Redesigning a nanobody against a DtxR-type protein from Thermoplasmata

The surface that this nanobody covered was mostly helical, with a short loop at one side, and it was dotted with glutamates and histidines. It belonged to an HTH dtxR-type domain-containing protein from Thermoplasmata, of which we may be seeing just one domain. Every structure and outcome I describe was computed, so take each as a prediction that no experiment has checked.

Here is the target: MKKKTVEEYIEVIFSLQHGKEYAHTTDIAKEMNIKPSSVTEMLQKLDNDGFIEYHSYKGAKLTKRGEKIANELEMKHHTIEEFLIMLGVNEKNAKEDACEIEHHVSNETIEHLVHFIESFRKKDRRGQGIKEK

And here is the starting nanobody: QVQLVESGGGLVQAGGSLRLSCAASGITLRTSDSGWYRQAPGKERELVAGIRSRNGRTYYADSVKGRFTISRDNAKNTVYLQMNSLKPEDTAVYYCAAKDLIGGFTLYWGQGTQVTVSS

Here is the predicted structure of the unmutated complex.
């Protein structure tokens, strides 16, 4: 099973769990635009691999291991999206490109991007503070 | 450094409306999950509404669903809570919260704004 496919399921489950304990199988299928039977098969594999807790009637809930991956993907996504926006990429393309790139980038690269973004923001906040005086 | 400043609270009659604002500085709300919590006297702080950065999805406590609307203005770096059909049980101090998704997932809180709903 491809790393990207596992990460896409984890991201969707994480997103659907906001405000809910479980991501329902039908909601996952709708979000990913695939058959519910294919989702069920994948959820069983992810459960066996320890990424989720799957309940055939309720759906999926991330384990601590799955949550760690989801949080890493969140950080990668937003770091890449913000960097692309800073380069002048429009919001739609930045979001779409970040969704793809996040699956193919090392934690080291993201750490350097975070430092770059924070350095740039620190300079921008200084300018804003001066204006307020 | 990071400041979340709530405004728009006050005294309102039951059935009325208020709009809360949370202006953020030192944190970028476009790359943050943000939301509103409230705490009534003698009760624990509870979620009211949240908005995700990644997909803009909103979520609400059951007690306010259909009456309250959260929104975010990235250009103004501000998150809002429109509160309609207010009830006395909505009386609480309302807090803005934001979690920076780039900067280590630190959760920040505002100082709070009082909302009082009289019968």
């Amino acid at each position: 099973m491809k790393k990207k496919t596992v990460e896409e399921y984890i991201e969707v489950i994480f997103s659907l769990q906001h405000g809910k304990e479980y991501a329902h199988t039908t909601d996952i299928a709708k979000e990913m635009n695939i058959k519910p039977s294919s989702v069920t098969e994948m959820l069983q594999k992810l459960d066996n691999d320890g990424f989720i807790e799957y309940h055939s009637y309720k759906g999926a809930k991330l384990t601590k291991r799955g949550e760690k991956i989801a949080n890493e993907l969140e950080m990668k996504h937003h770091t890449i999206e913000e960097f692309l926006i800073m380069l002048g990429v429009n919001e739609k393309n930045a979001k779409e490109d970040a969704c793809e790139i996040e699956h193919h980038v090392s934690n080291e690269t993201i750490e350097h991007l975070v430092h770059f973004i924070e350095s740039f923001r620190k300079k921008d906040r200084r300018g804003q503070g001066i204006k307020e005086k | 450094q990071v400041q979340l400043v709530e405004s728009g609270g006050g005294l309102v009659q039951a059935g009325g409306s208020l709009r809360l604002s949370c202006a953020a500085s030192g944190i970028t709300l476009r790359t943050s999950d943000s939301g509103w919590y409230r705490q009534a006297p003698g009760k624990e702080r509870e979620l009211v509404a949240g908005i995700r950065s990644r997909n803009g999805r909103t979520y609400y406590a059951d007690s306010v669903k259909g009456r309250f609307t959260i929104s975010r203005d990235n250009a103004k770096n501000t998150v809002y809570l429109q509160m309609n059909s207010l009830k006395p049980e909505d009386t609480a101090v309302y807090y803005c919260a934001a979690k920076d998704l780039i900067g280590g997932f630190t959760l920040y809180w505002g100082q709070g704004t009082q909302v009082t709903v009289s019968s």

I number both chains sequentially, without an antibody numbering scheme. At the start, the binder's CDR1 lay near the target's His78 and Glu82, its CDR2 stretched from Ser15 and His18 across to Glu74 and Glu102, and its CDR3 rested along the helix running from Asn71 to Glu82. A script chose the changes, and each mutant was built from and compared with the best design so far, which I call the template.

1. The mutant with leucine in place of the binder's Arg52, in CDR2, behaved as an improved binder in the predictions. The arginine had lain against the target's Phe14, Ser15 and His18, with a hydrogen bond to Ser15 and a salt bridge to Glu74. Leucine kept only the packing against Ser15 and His18, while the binder's Arg54 gained a hydrogen bond to the target's His77. Perhaps a compact nonpolar group suited the spot and left Arg54 freer to settle. Leu52 went into the template.

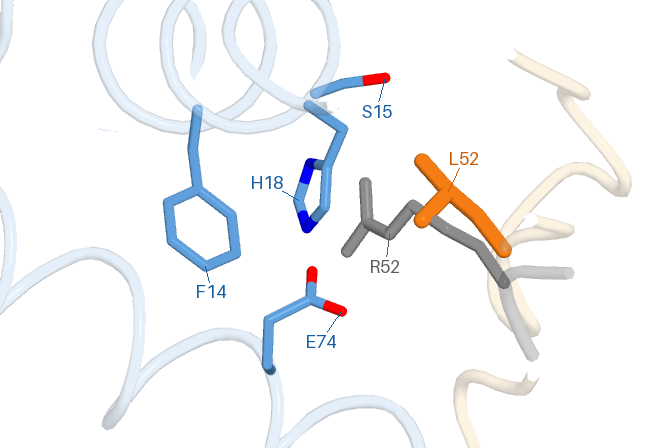
Leucine in place of Arg52, with the old side chain gray, the new one orange, and the target's Phe14, Ser15, His18 and Glu74 blue. These views use one predicted model apiece and draw its polar contacts as dashes; the text goes by what most predictions agree on, which may be fewer bonds.

2. According to the structural model, tyrosine in place of Asn55, also in CDR2, decreased binding. In the template, this asparagine only grazed the target's Ser15 and Glu31. With tyrosine, the nanobody could not be placed reliably on the target. Such light contacts hardly explain the loss, though a large ring may have been difficult to accommodate. Asn55 stayed.

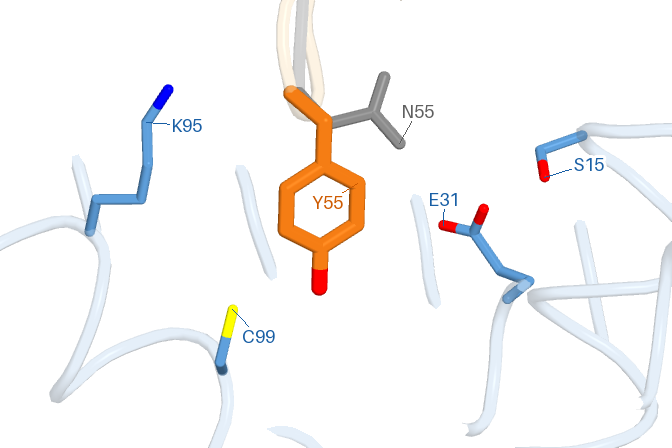
Tyrosine in place of Asn55, with the target's Ser15, Glu31, Lys95 and Cys99.

3. Serine in place of Leu52 made the nanobody a much worse binder, as modelled. Leucine had nestled against the target's Ser15 and His18, whereas the serine mutant had no dependable binding orientation. Arginine and leucine both offer a stretch of hydrocarbon that serine lacks, so I infer that this position needed some nonpolar bulk. Leucine was retained.

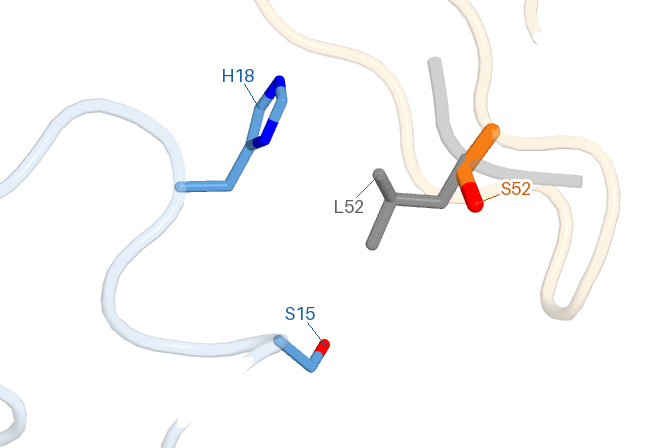
Serine in place of Leu52, beside the target's Ser15 and His18.

4. The modelled complex suggested that histidine in place of Leu101, in CDR3, left binding about the same. Leucine had touched the target's His78, and the histidine ring reached Glu74 as well. The wider contact brought no clear gain, possibly because a polar ring costs more to take out of water. The template kept Leu101.

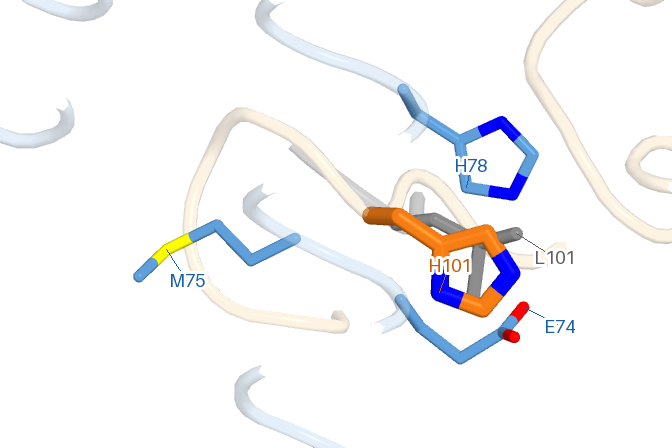
Histidine in place of Leu101, near the target's Glu74, Met75 and His78.

5. All told, the mutant with phenylalanine in place of Tyr59, in CDR2, was predicted to bind more weakly. The tyrosine had leaned on the target's loop at His18 and Gly19, and the mutant's position on the target was uncertain. Only a hydroxyl group had been removed. That group evidently mattered, but it had shown no hydrogen bond to the target, so the contacts leave the reason open. Tyr59 remained.

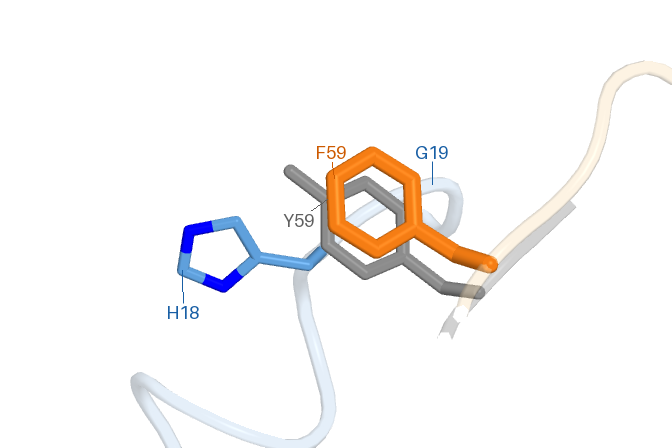
Phenylalanine in place of Tyr59, by the target's His18 and Gly19.

6. The mutant with glutamine in place of Arg54, in CDR2, was weighed against the template, and its predicted binding was far worse. This arginine had formed salt bridges with the target's Glu11, Glu74 and Glu102, and had both touched and hydrogen-bonded to His77. No convincing complex emerged with glutamine. A shorter, neutral side chain presumably left that acidic cluster without its counter-charge, and the change was dropped.

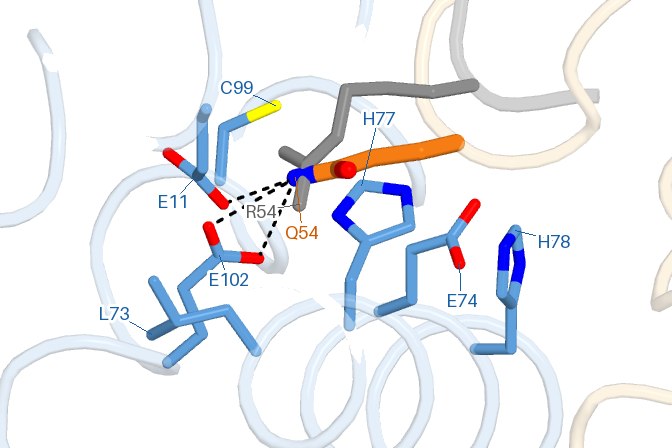
Glutamine in place of Arg54, among the target's Glu11, Glu74, His77 and Glu102.

7. The mutant with alanine in place of Ser53, serine in place of Tyr59 and glycine in place of Ile102 behaved as a severely compromised binder in the model. Ser53 had hydrogen-bonded to the target's His78, and Tyr59 had covered His18 and Gly19. Ile102, in CDR3, had sat against the target's His78, Thr79, Glu82 and Val114. With all of these side chains trimmed, the nanobody found no settled position. I cannot divide the blame among the changes, and none was kept.

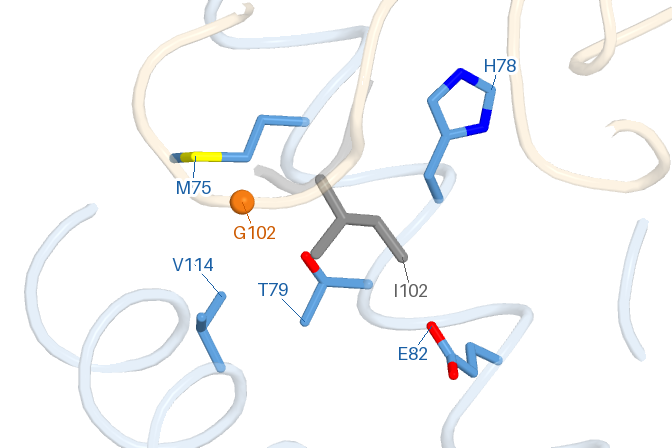
Glycine in place of Ile102, with the target's His78, Thr79, Glu82 and Val114.

8. According to the model, asparagine in place of Ile102, this time as the only change, sharply decreased binding. Isoleucine had filled the space by the target's His78, Thr79, Glu82 and Val114, and without it the complex could not be predicted with confidence. Asparagine is not much smaller but is polar, which suggests that this spot called for a hydrophobic side chain. Ile102 stayed.

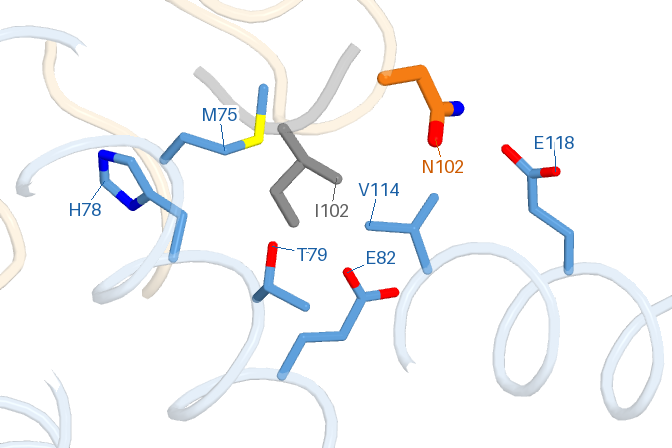
Asparagine in place of Ile102, near the target's Met75, His78, Thr79, Glu82 and Val114.

9. Tyrosine in place of Arg30, together with asparagine in place of both Tyr59 and Leu101, made predicted binding much worse. Arg30, in CDR1, had paired with the target's Glu82 and lain against Ile85, though it was also close to the like charge of Arg121. Tyr59 had met the target's loop, and Leu101 its His78. The mutant had no trustworthy placement. Losing the salt bridge or either packing contact could have contributed, and the template stood.

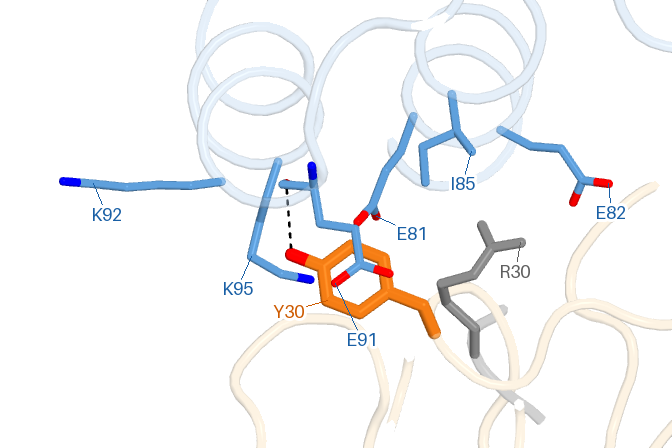
Tyrosine in place of Arg30, with the target's Glu82, Ile85 and Glu91.

10. The modelled complex suggested that lysine in place of Arg54 greatly loosened binding. The positive charge was preserved, yet no reliable arrangement replaced the arginine's links to the target's Glu11, Glu74, Glu102 and His77. Taken with the glutamine result, this implies that charge alone was insufficient. Arginine's broad, flat guanidinium group can donate hydrogen bonds to several partners spread around it, which lysine's compact tip probably could not match. Arg54 was kept.

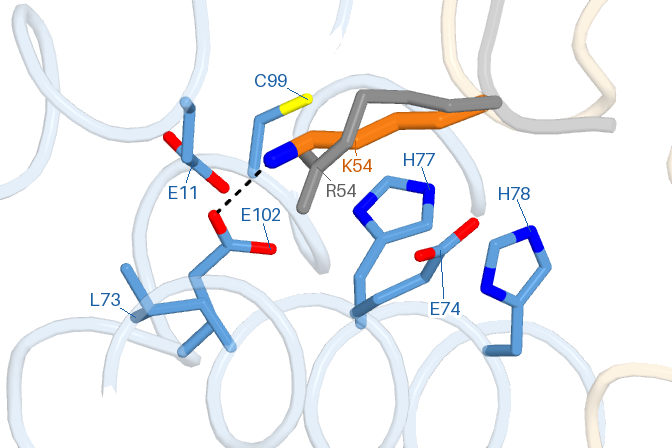
Lysine in place of Arg54, among the target's Glu11, Glu74, His77 and Glu102.

11. Overall, the mutant with tryptophan in place of Phe105, in CDR3, was expected to bind more weakly. Phenylalanine had rested on the target's Asn71 and Met75, but tryptophan touched only Asn71. The larger ring may have fitted poorly against this part of the helix. Elsewhere, the binder's Arg30 gained a salt bridge to the target's Glu91, apparently without making up the difference. The change was not adopted.

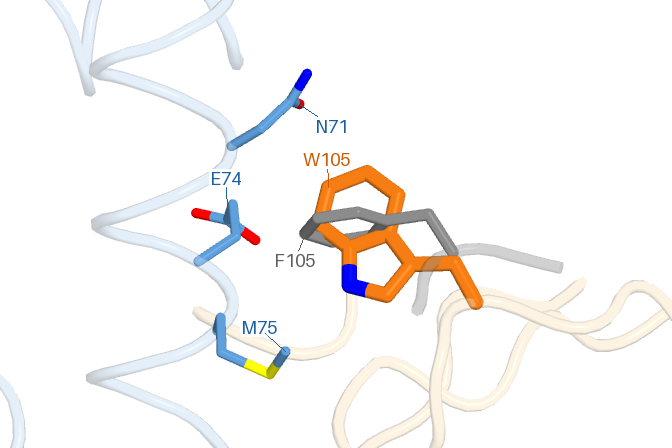
Tryptophan in place of Phe105, beside the target's Asn71, Glu74 and Met75.

12. Set against the template, the mutant with glutamine in place of Tyr59 was judged far worse in computed binding. The tyrosine's contact with the target's His18 and Gly19 again gave way to an ill-defined complex. Phenylalanine had cost less, so the aromatic ring seems to have supplied something that a flexible polar chain could not. Tyrosine, with both ring and hydroxyl, stayed.

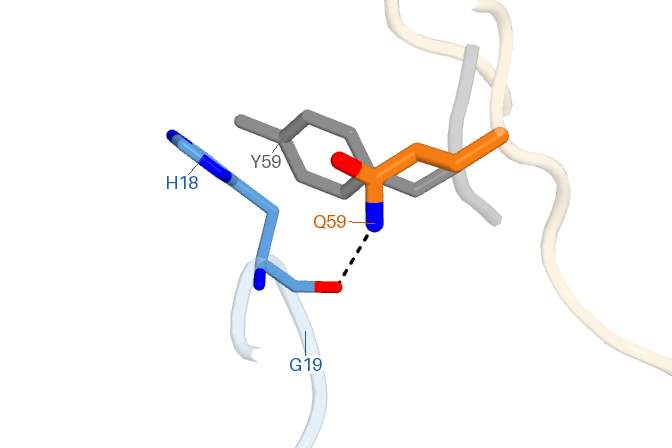
Glutamine in place of Tyr59, by the target's His18 and Gly19.

13. The mutant with lysine in place of both Arg54 and Arg57, and serine in place of Tyr59, behaved as a badly compromised binder in the predictions. Arg57 had made a hydrogen bond to the target's Ser15 and a salt bridge to Glu31, Arg54 had engaged the acidic cluster, and Tyr59 the loop. No clear binding mode survived. Lysine at 54 had already caused a large loss alone, so we learn little about the other changes. All were discarded.

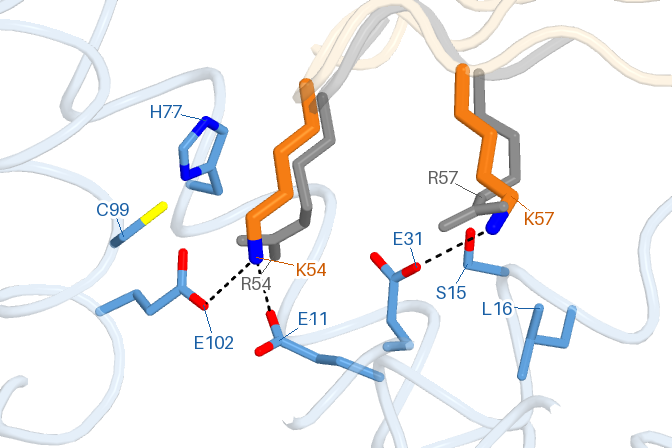
Lysine in place of Arg54 and Arg57, with the target's Glu11, Ser15, Glu31, His77 and Glu102.

14. According to the structural model, serine in place of Thr31, in CDR1, increased binding. In the template, threonine touched the target's His78, while serine touched both His78 and Glu82. The binder's Arg30 also gained a salt bridge to the target's Glu91, and its Arg57 a hydrogen bond to the backbone of His18. Removing a methyl group may have let the nanobody seat itself a little differently. Ser31 joined the template.

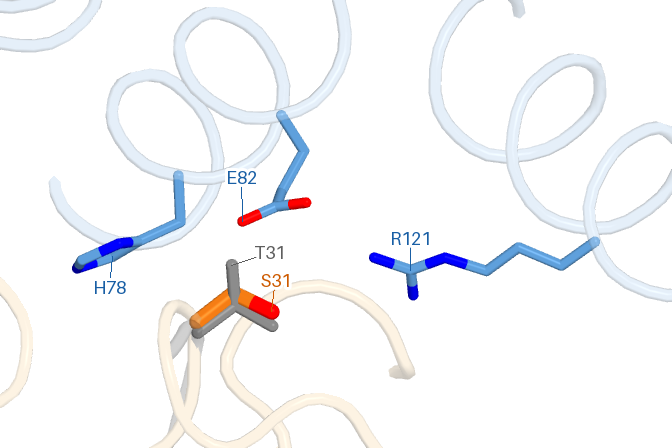
Serine in place of Thr31, near the target's His78, Glu82 and Arg121.

15. Alanine in place of Ser32, histidine in place of Leu101 and glutamine in place of Phe105 together made the nanobody bind better, as modelled. Position 32, in CDR1, had no lasting contact with the target before or after. His101 again added the target's Glu74 to the contact with His78. Gln105 gave up phenylalanine's contact with the target's Met75, but still touched Asn71 and hydrogen-bonded to its backbone. Histidine alone had made little difference on an earlier template, so the other changes or the combination may have been responsible. All three were carried forward.

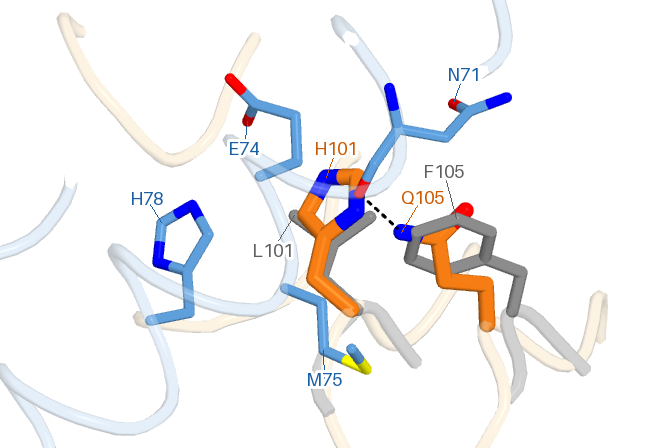
Histidine in place of Leu101 and glutamine in place of Phe105, with the target's Asn71, Glu74, Met75 and His78.

16. The modelled complex suggested that tryptophan in place of His101 tightened binding. Histidine had lain against the target's Glu74 and His78, and tryptophan kept those contacts while extending to Phe14 and Asn71. Its broad ring system probably covered surface that neither leucine nor histidine could reach. Trp101 entered the template.

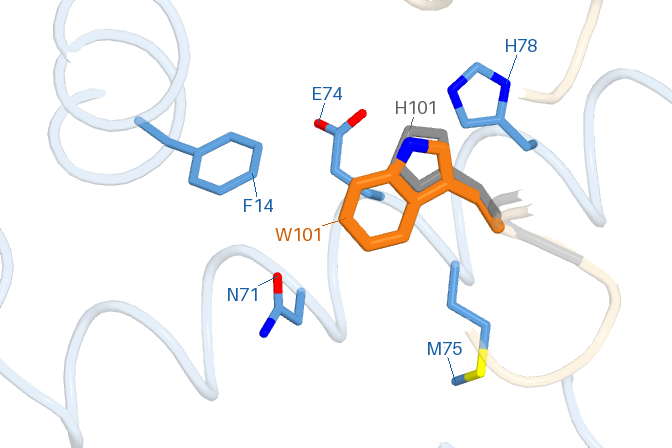
Tryptophan in place of His101, with the target's Phe14, Asn71, Glu74 and His78.

That mutant was the best design overall, with a confidently modelled interface and far better predicted binding than the starting nanobody. It carried Ser31, Ala32, Leu52, Trp101 and Gln105.

Here is its sequence: QVQLVESGGGLVQAGGSLRLSCAASGITLRSADSGWYRQAPGKERELVAGILSRNGRTYYADSVKGRFTISRDNAKNTVYLQMNSLKPEDTAVYYCAAKDWIGGQTLYWGQGTQVTVSS

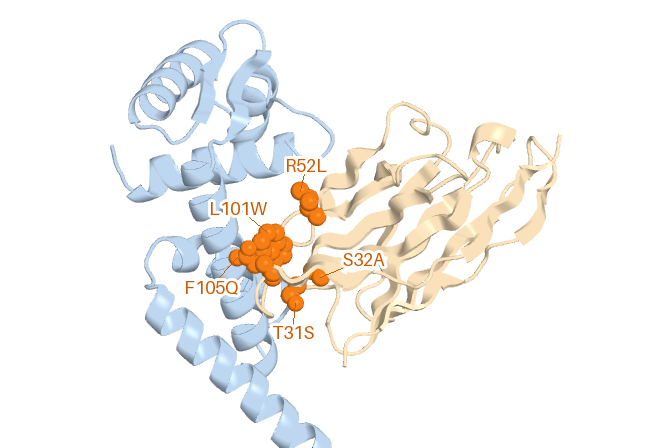
The whole final complex, with the target pale blue, the binder pale orange, and side chains that differ from the start as orange spheres.

So what did this target want from a binder? The predictions favored arginine at binder position 54, facing the target's Glu11, Glu74, Glu102 and His77. Around it, they favored leucine at 52 against Ser15 and His18, tyrosine at 59 on the His18 and Gly19 loop, and hydrophobic isoleucine at 102 beside Thr79 and Val114. The target's His78 was a meeting point, touched by Ile102, the small Ser31 and the large Trp101, and hydrogen-bonded by Ser53.

The binder's Arg30, paired with the target's Glu82 and Glu91, also belonged to the final interface, although it was never changed alone, and neither were Ser53 and Arg57. The case for Ala32 and Gln105 was uncertain, since they arrived in a group and neither held a steady contact in the final complex.

Finally, the predictions argued against lysine or glutamine at 54, small polar side chains at 52 or 102, and giving up either the ring or the hydroxyl at 59. They also disfavored tyrosine at 55 and tryptophan at 105: a larger ring helped at 101, where it found more of the target to cover.